Comparing minibinder variants against a phage gp6-like head-tail connector protein

The target is a phage gp6-like head-tail connector protein from bacteria.

Target sequence: MQRIDLARAKLHLRVDGDEEDALIEGWIAAAYLAIEGKIFAKLYEDQAEIPEGAVGLVIDEAIHSAAQLIIGHLYANREAVAPGQAAGIPMGADWLLLPYINTAGGF

Starting binder sequence: HSIRYYEFGEGGNINLAVNEEEKGLVVLWVNIDRMSEKDIEELREVIRWIEEEFPSDTPAVLIVIFEGEILLYLITVKEIREIVERFIAAR

A model of the two together, with the target as the first chain:
């Protein structure tokens, strides 16, 4: 599956203006990096993109849904997090990624 | 205007995503659990580069892997070093 692009993220977040485009693009990048960190594998849009010998997974519906939840989480907390406080990954994203965590060995 | 991705450290334990031209957001991902002492020194140099290249109030997302958990910090560039050094000291 293709990575969530800016237009799709804005539809998911119900954002109409362009004022936050750079932030939303960054939140998209952060979501996929967070998923890769959780499952210890790089994400690719199709099997052919995975280098030989690399630990990689193809983005599927579960990973797509987890990315949407994380993007929504970052948006919802964009103003609320005090300096030095962490925001955890949403519980729903953890459940969606559980099959990959249990089978991925890490790199 | 595109996000550029950089990897540092052994096995990609340090990942950076930035827009170098617009400087609108910094995304730093670090795996504290797997870092060697060499990786830690490289991380400090990456943080120094971020501090030199981006205004201190630039929005940042810091993603830390620590004790098998993912921690997301919605912060600014000026806060990155303190938080990262806390995790380095705690491991």
């Amino acid at each position: 599956m293709q990575r969530i692009d800016l237009a799709r993220a804005k539809l998911h977040l119900r954002v109409d203006g362009d004022e936050e485009d750079a932030l939303i693009e960054g939140w998209i990048a952060a979501a996929y990096l967070a998923i890769e960190g959780k499952i210890f594998a790089k994400l690719y849009e199709d099997q052919a993109e995975i280098p030989e010998g690399a630990v990689g997974l193809v983005i599927d519906e579960a990973i797509h849904s987890a990315a949407q939840l994380i993007i929504g989480h970052l948006y919802a907390n964009r103003e609320a997090v005090a300096p030095g406080q962490a925001a955890g990954i949403p519980m729903g994203a953890d459940w969606l990624l559980l099959p990959y965590i249990n089978t991925a060995g890490g790199f | 205007h595109s996000i550029r991705y950089y990897e540092f450290g052994e096995g990609g334990n340090i990942n950076l995503a930035v827009n170098e031209e617009e400087k609108g957001l910094v995304v730093l991902w670090v795996n504290i659990d797997r870092m060697s002492e060499k990786d830690i020194e490289e991380l400090r140099e990456v943080i120094r580069w971020i501090e030199e290249e981006f205004p201190s109030d630039t929005p940042a997302v810091l993603i830390v892997i620590f004790e098998g958990e993912i921690l997301l910090y919605l912060i600014t560039v000026k806060e990155i070093r303190e938080i990262v050094e806390r995790f380095i000291a705690a491991r």

Every structure and binding outcome described here is predicted by computation, and none has been measured.

1. The first mutant carries p.Arg34Tyr, in a binder loop where the arginine lies against target Phe107 and hydrogen bonds to its backbone. Compared with the starting design, which is the baseline until a mutant outranks it, there is no appreciable predicted change. Tyrosine makes the same packing contact and backbone bond, so it appears to do the arginine's job without adding anything. Arg34 stays.

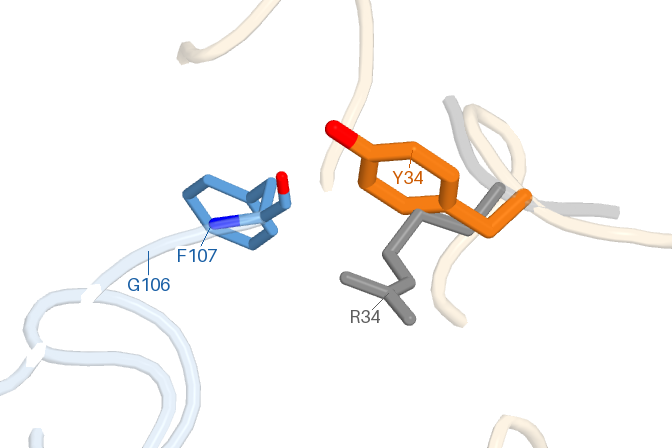
The p.Arg34Tyr site with target Gly106 and Phe107, showing the old side chain in gray, the new one in orange and target residues in blue. Each close-up shows one of several predicted models, with close polar atoms joined by dashes; a bond that most other predictions lack is treated as absent in the text.

2. Next is p.Glu69Tyr, on the binder's fifth strand, where the glutamate only grazes target Lys38. The prediction comes out about level, and the baseline is kept. Tyrosine finds no consistent partner on the target. A glutamate near a lysine can look like a useful charge pair, but this one probably contributes little.

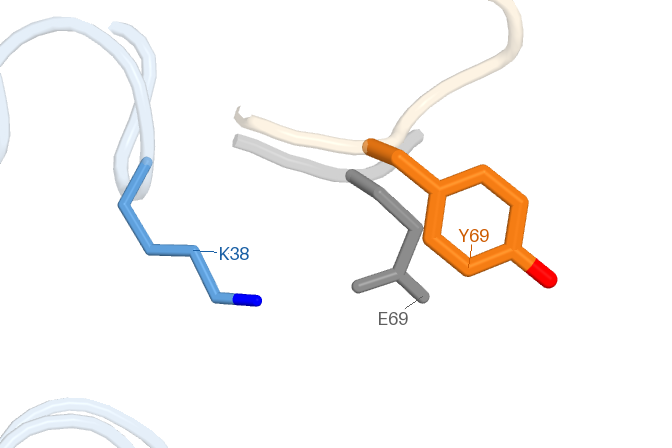
Binder substitution p.Glu69Tyr, shown with target Lys38.

3. In p.Leu25Trp, the residue replaced is a binder loop leucine resting on target Leu23 and Gly26. The result is a predicted gain, and this mutant becomes the baseline. Tryptophan spreads over target Ala22, Glu25, Gly26 and Ala29 and hydrogen bonds to the Ala22 backbone. Glycine and alanine leave a helix surface fairly flat, which likely suits a broad ring with its own hydrogen bond donor. Elsewhere, binder Val27 and Ile63 pick up target Leu33, while binder Tyr5 loses target Ala29 and binder Glu79 loses target Pro83.

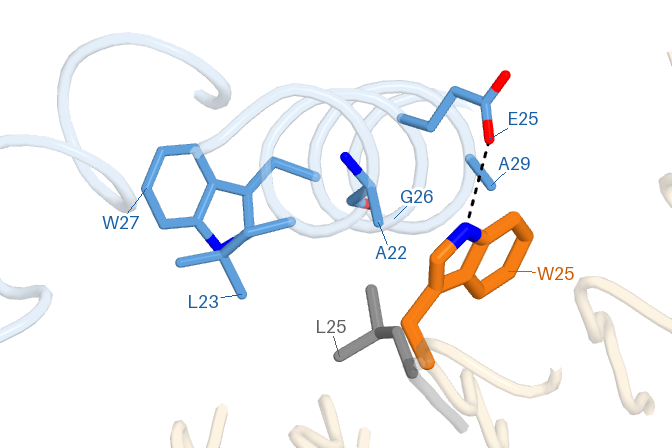
The p.Leu25Trp site with target Ala22, Leu23, Glu25, Gly26, Trp27 and Ala29.

4. On the binder's second strand, p.Asn15Arg replaces an asparagine that, in the current baseline, makes only marginal contact with target Leu33. A large predicted gain follows, and Arg15 is carried forward with Trp25. The arginine lies along target Leu33 and forms a salt bridge with target Glu36. Its length is the likely advantage, since the hydrocarbon part can cover the leucine while the charged tip reaches the carboxylate. Binder Ile3 also meets target Glu25, and binder Tyr5 returns to target Ala29, although binder Glu22 now sits near the like charge of target Glu25.

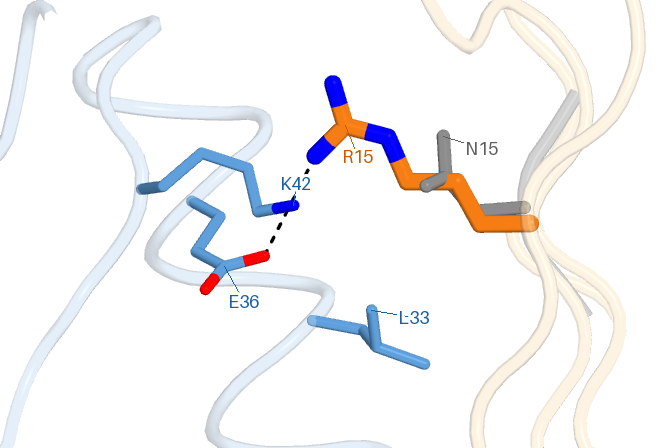
Binder substitution p.Asn15Arg with target Leu33, Glu36 and Lys42.

5. The substitution p.Ile83Leu falls in the binder's second helix, where the isoleucine just brushes target Gly84. Predicted binding is essentially unchanged, so Ile83 remains. Leucine has no persistent target contact, suggesting that the original touch is worth little. Binder Glu22 is also no longer close to target Glu25, with no evident net benefit.

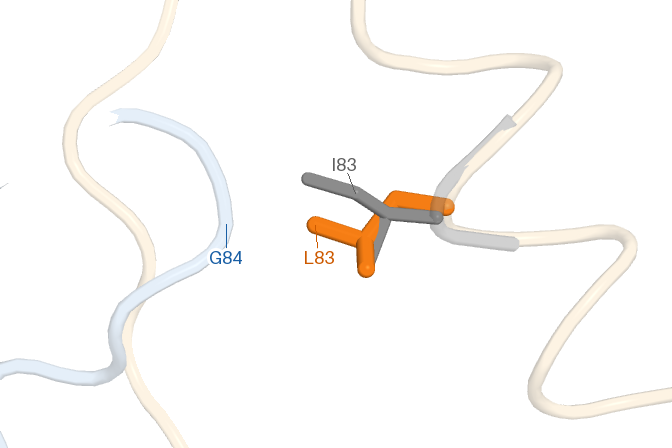
A close view of p.Ile83Leu and target Gly84.

6. With p.Leu71Lys, a charged side chain replaces a fifth-strand binder leucine that sits against target Ala86. This mutant roughly ties with the baseline and is not adopted. Lysine keeps the Ala86 contact, presumably using its methylene groups while leaving the amine in solvent.

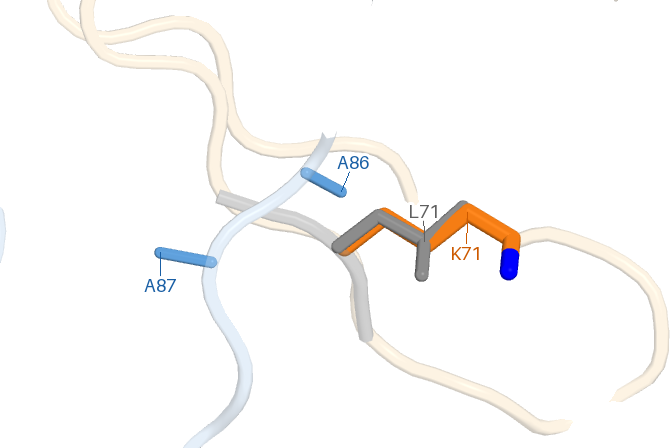
The p.Leu71Lys site with target Ala86 and Ala87.

7. On the binder's first strand, p.Tyr5Phe removes the hydroxyl from a tyrosine that leans on target Ala29. The outcome is a predicted loss, and Tyr5 is retained. Phenylalanine makes no stable target contact. Around target Glu25, the packing from binder Ile3 and a hydrogen bond from binder Asn19 disappear, as does the close approach of binder Glu22. The hydroxyl may help seat this side of the sheet, though the contacts do not show how.

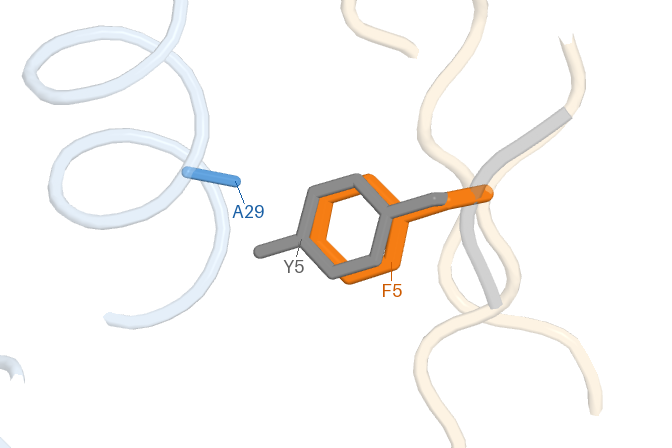
Binder substitution p.Tyr5Phe, drawn with target Ala29.

8. The next mutant, p.Ile70Trp, alters a fifth-strand binder residue nestled against target Gly37, Lys38 and Ile89. It produces a large predicted loss, leaving the baseline in place. Tryptophan still reaches target Lys38 and Ile89 and trades Gly37 for Ala34. Farther away, binder Ile3 and Tyr5 lose their target contacts, and binder Glu22 parts from target Glu25. A plausible reading is that the ring is too bulky here and shifts the sheet off its seat on the target helix.

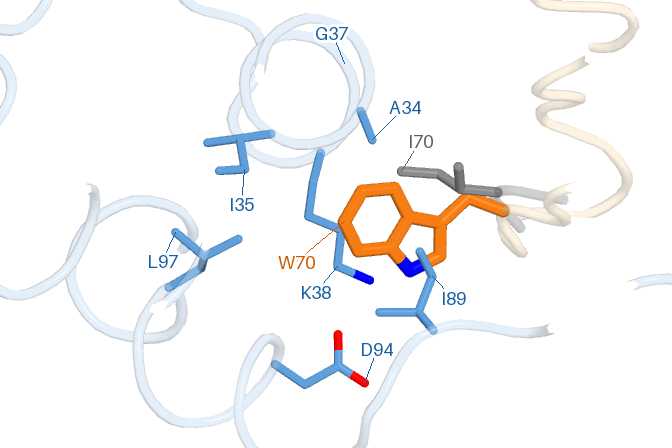
The p.Ile70Trp site with target residues including Ala34, Gly37, Lys38 and Ile89.

9. Farther along that strand, p.Leu74Asp changes binder Leu74, which rests against a target leucine that happens also to be numbered 74. This gives a predicted loss and is set aside. Aspartate only skims target Trp27, Leu74 and Arg78, and the contacts from binder Ile3, Tyr5 and Asn19 drop away. The likely cost is giving up hydrophobic packing for a carboxylate that is partly shielded from water and forms no salt bridge in return.

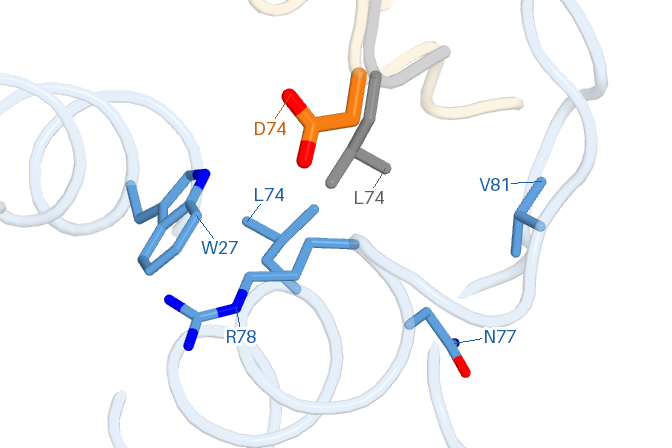
Binder substitution p.Leu74Asp with target Trp27, Leu74, Asn77, Arg78 and Val81.

10. In p.Leu72Ile, the affected fifth-strand binder residue shares a backbone-to-backbone hydrogen bond with target Ala87. Neither a gain nor a loss is predicted, and Leu72 stays. The bond persists with isoleucine, which makes sense for a main-chain interaction when the incoming residue is similar in size and comfortable in a strand.

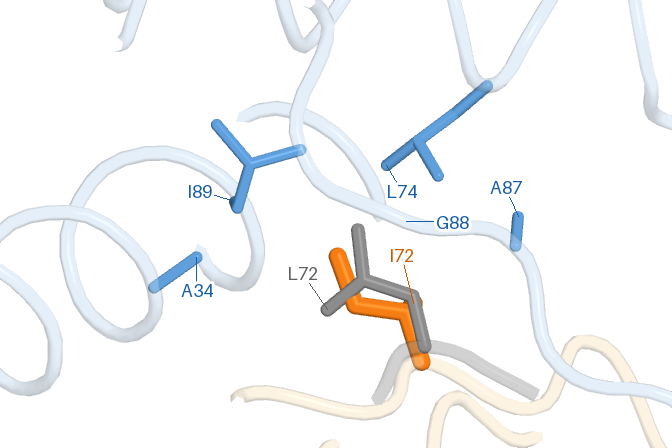
The p.Leu72Ile site with target Ala34, Leu74, Ala87, Gly88 and Ile89.

11. At binder position 71, p.Leu71Phe puts an aromatic ring in place of the leucine touching target Ala86. The predicted effect is neutral, so the baseline holds. Phenylalanine contacts the same alanine. With leucine, lysine and phenylalanine all ranking alike, this looks like a partly exposed position with little chemical preference.

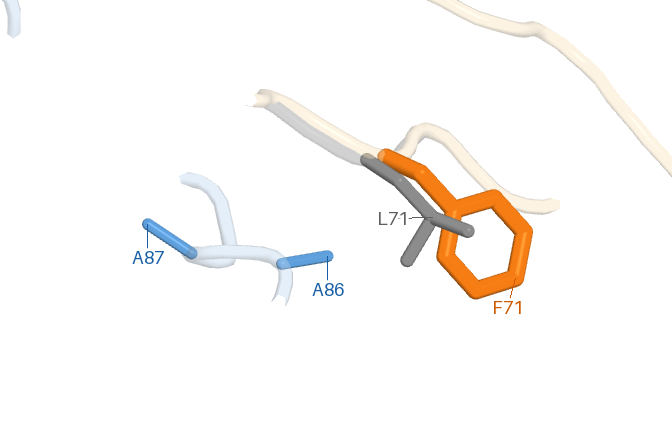
A close view of p.Leu71Phe with target Ala86 and Ala87.

12. The substitution p.Arg86Asn shortens a side chain in the binder's second helix that has a glancing contact with target Gly84. The prediction hardly moves, and Arg86 is kept. Asparagine has no lasting contact with the target. As with binder position 83, a faint touch from this helix seems dispensable.

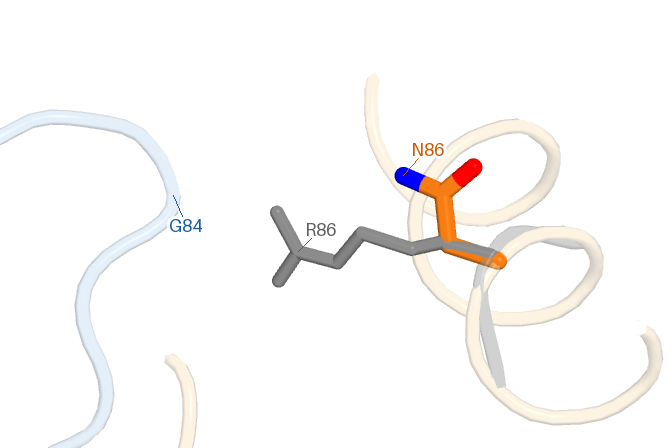
Binder substitution p.Arg86Asn, shown with target Gly84.

13. With p.Leu74Tyr, a phenol ring replaces the binder leucine that meets target Leu74. The predicted loss is large, and the baseline is unchanged. Tyrosine makes only tenuous contacts with target Trp27, Asn77, Arg78 and Gln85, and the packing against target Leu74 is gone. The long, rigid side chain probably cannot settle into the space that leucine occupies.

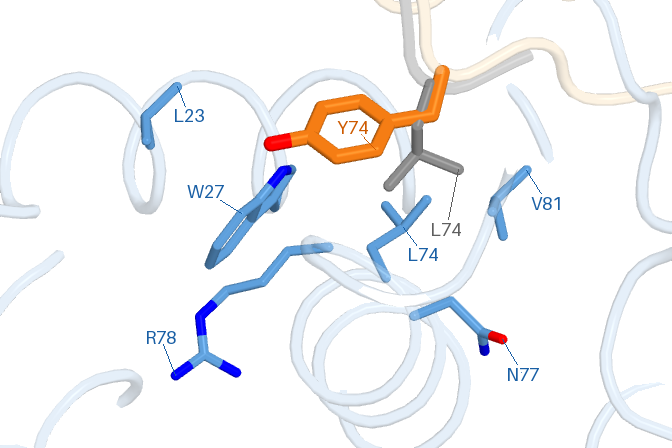
The p.Leu74Tyr site with target Leu23, Trp27, Leu74, Asn77, Arg78 and Val81.

14. In p.Leu74Trp, the same binder leucine, packed against target Leu74, becomes tryptophan. This too brings a large predicted loss, so the leucine remains. Tryptophan does engage target His73, Leu74, Asn77 and Ala87, and it hydrogen bonds to the backbone of target Leu74. However, binder Ile70 loses target Ile89, and binder Ile3 and Glu22 separate from target Glu25. Making room for the ring seems to disturb the wider fit, which shows why a residue should not be judged by its local contacts alone.

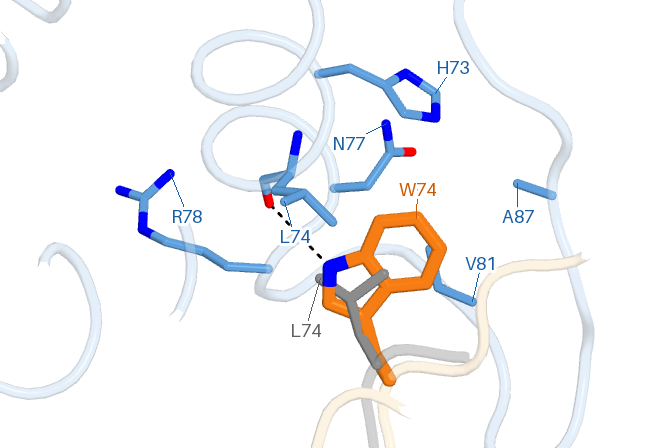
Binder substitution p.Leu74Trp with target His73, Leu74, Asn77, Arg78, Val81 and Ala87.

15. On the binder's second strand, p.Ala17Met lengthens a residue that scarcely reaches target Ala29 and Leu33. Predicted binding stays about where it is, and the substitution is not carried forward. Methionine settles onto target Ala29 while binder Tyr5 loses its contact there, so one side chain may simply be standing in for the other.

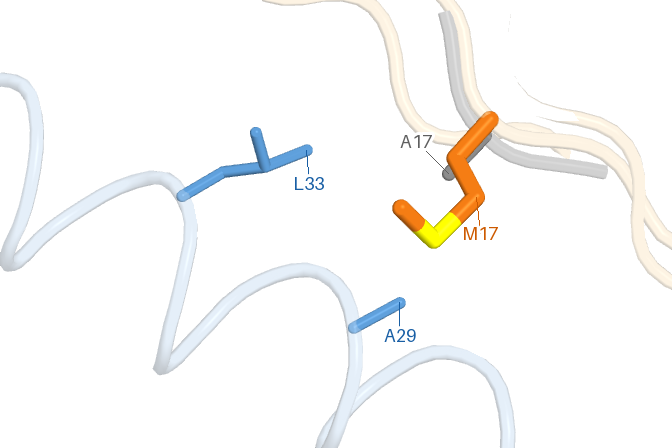
The p.Ala17Met site with target Ala29 and Leu33.

16. The mutant p.Tyr73Ser changes a fifth-strand binder tyrosine lying across target loop residues Gly84, Gln85 and Ala86. It yields a predicted gain, and Ser73 joins the baseline. Serine touches those residues only lightly, and binder Leu71 loses its packing against target Ala86, so the contacts do not explain the gain. One possibility is that a small side chain lets the target loop sit more comfortably beside the strand.

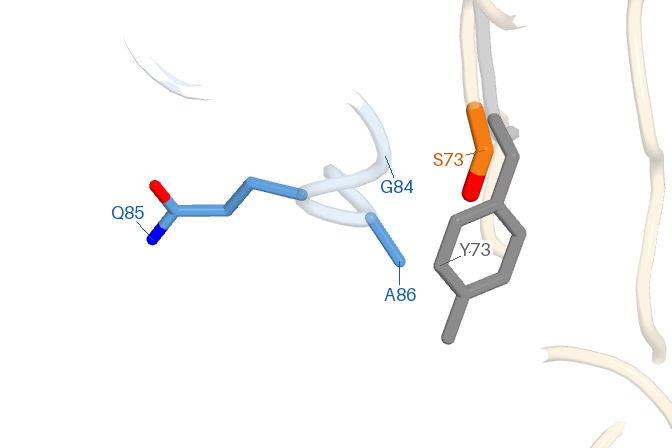
Binder substitution p.Tyr73Ser with target Gly84, Gln85 and Ala86.

17. In p.Ile70Val, a carbon is trimmed from the binder isoleucine that now contacts target Ala34, Gly37 and Lys38. The comparison shows a predicted gain, and Val70 is kept. Valine preserves those contacts, while binder Leu72 gains packing against target Ile89. Taken with the large loss for tryptophan here, this suggests a tight space where a smaller branched residue lets the strand fit more closely.

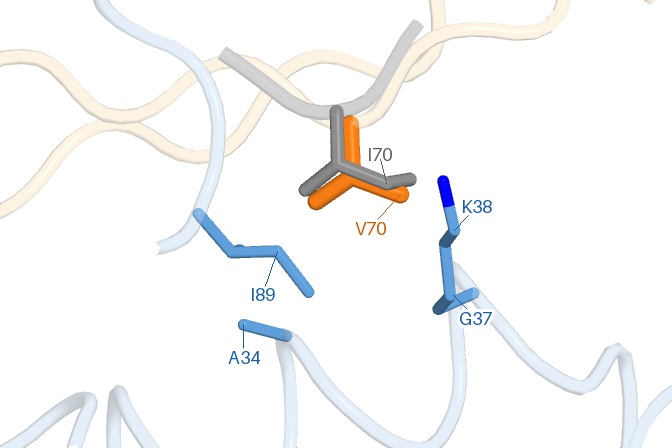
The p.Ile70Val site with target Ala34, Gly37, Lys38 and Ile89.

The best design overall combines p.Asn15Arg, p.Leu25Trp, p.Ile70Val and p.Tyr73Ser. It shows a large predicted gain over the start, and its interface is modelled with confidence.

Final binder sequence: HSIRYYEFGEGGNIRLAVNEEEKGWVVLWVNIDRMSEKDIEELREVIRWIEEEFPSDTPAVLIVIFEGEVLLSLITVKEIREIVERFIAAR

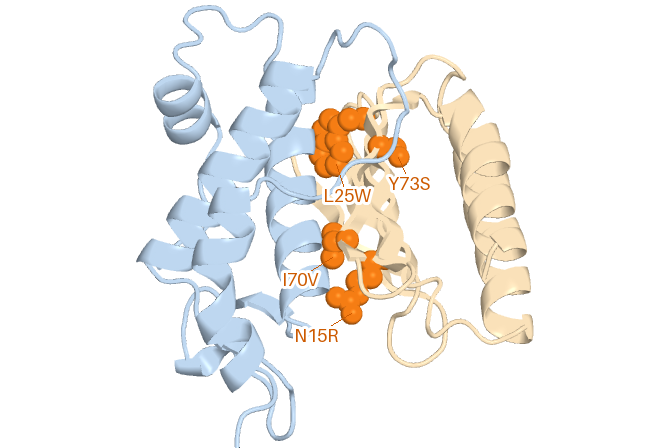
The whole final complex, with the target in pale blue, the binder in pale orange and the side chains that differ from the start as orange spheres.

For this target, the predictions favor a binder sheet lying closely along the target helix from Ala22 to Lys38. Hydrophobic binder residues Val27, Trp29, Val61, Ile63 and Ile65 cover the stripe formed by target Gly26, Ala30, Leu33, Ala34 and Gly37. Near one end, binder position 25 does better with tryptophan, which offers a flat face and a hydrogen bond to the target backbone. Along the flank, binder Arg15 combines packing on target Leu33 with a salt bridge to target Glu36, and binder Glu7 pairs with target Lys42. Tyrosine is preferred to phenylalanine at binder position 5.

On the binder's fifth strand, the predictions favor modest side chains: valine at 70, serine at 73 and leucine at 74, with leucine or isoleucine at 72 keeping the backbone bond to target Ala87. The choices to avoid are tryptophan at binder position 70 and aspartate, tyrosine or tryptophan at 74, where the large rings bring the heavier predicted losses. Binder positions 17, 34, 69, 71, 83 and 86 are largely indifferent to the substitutions tried.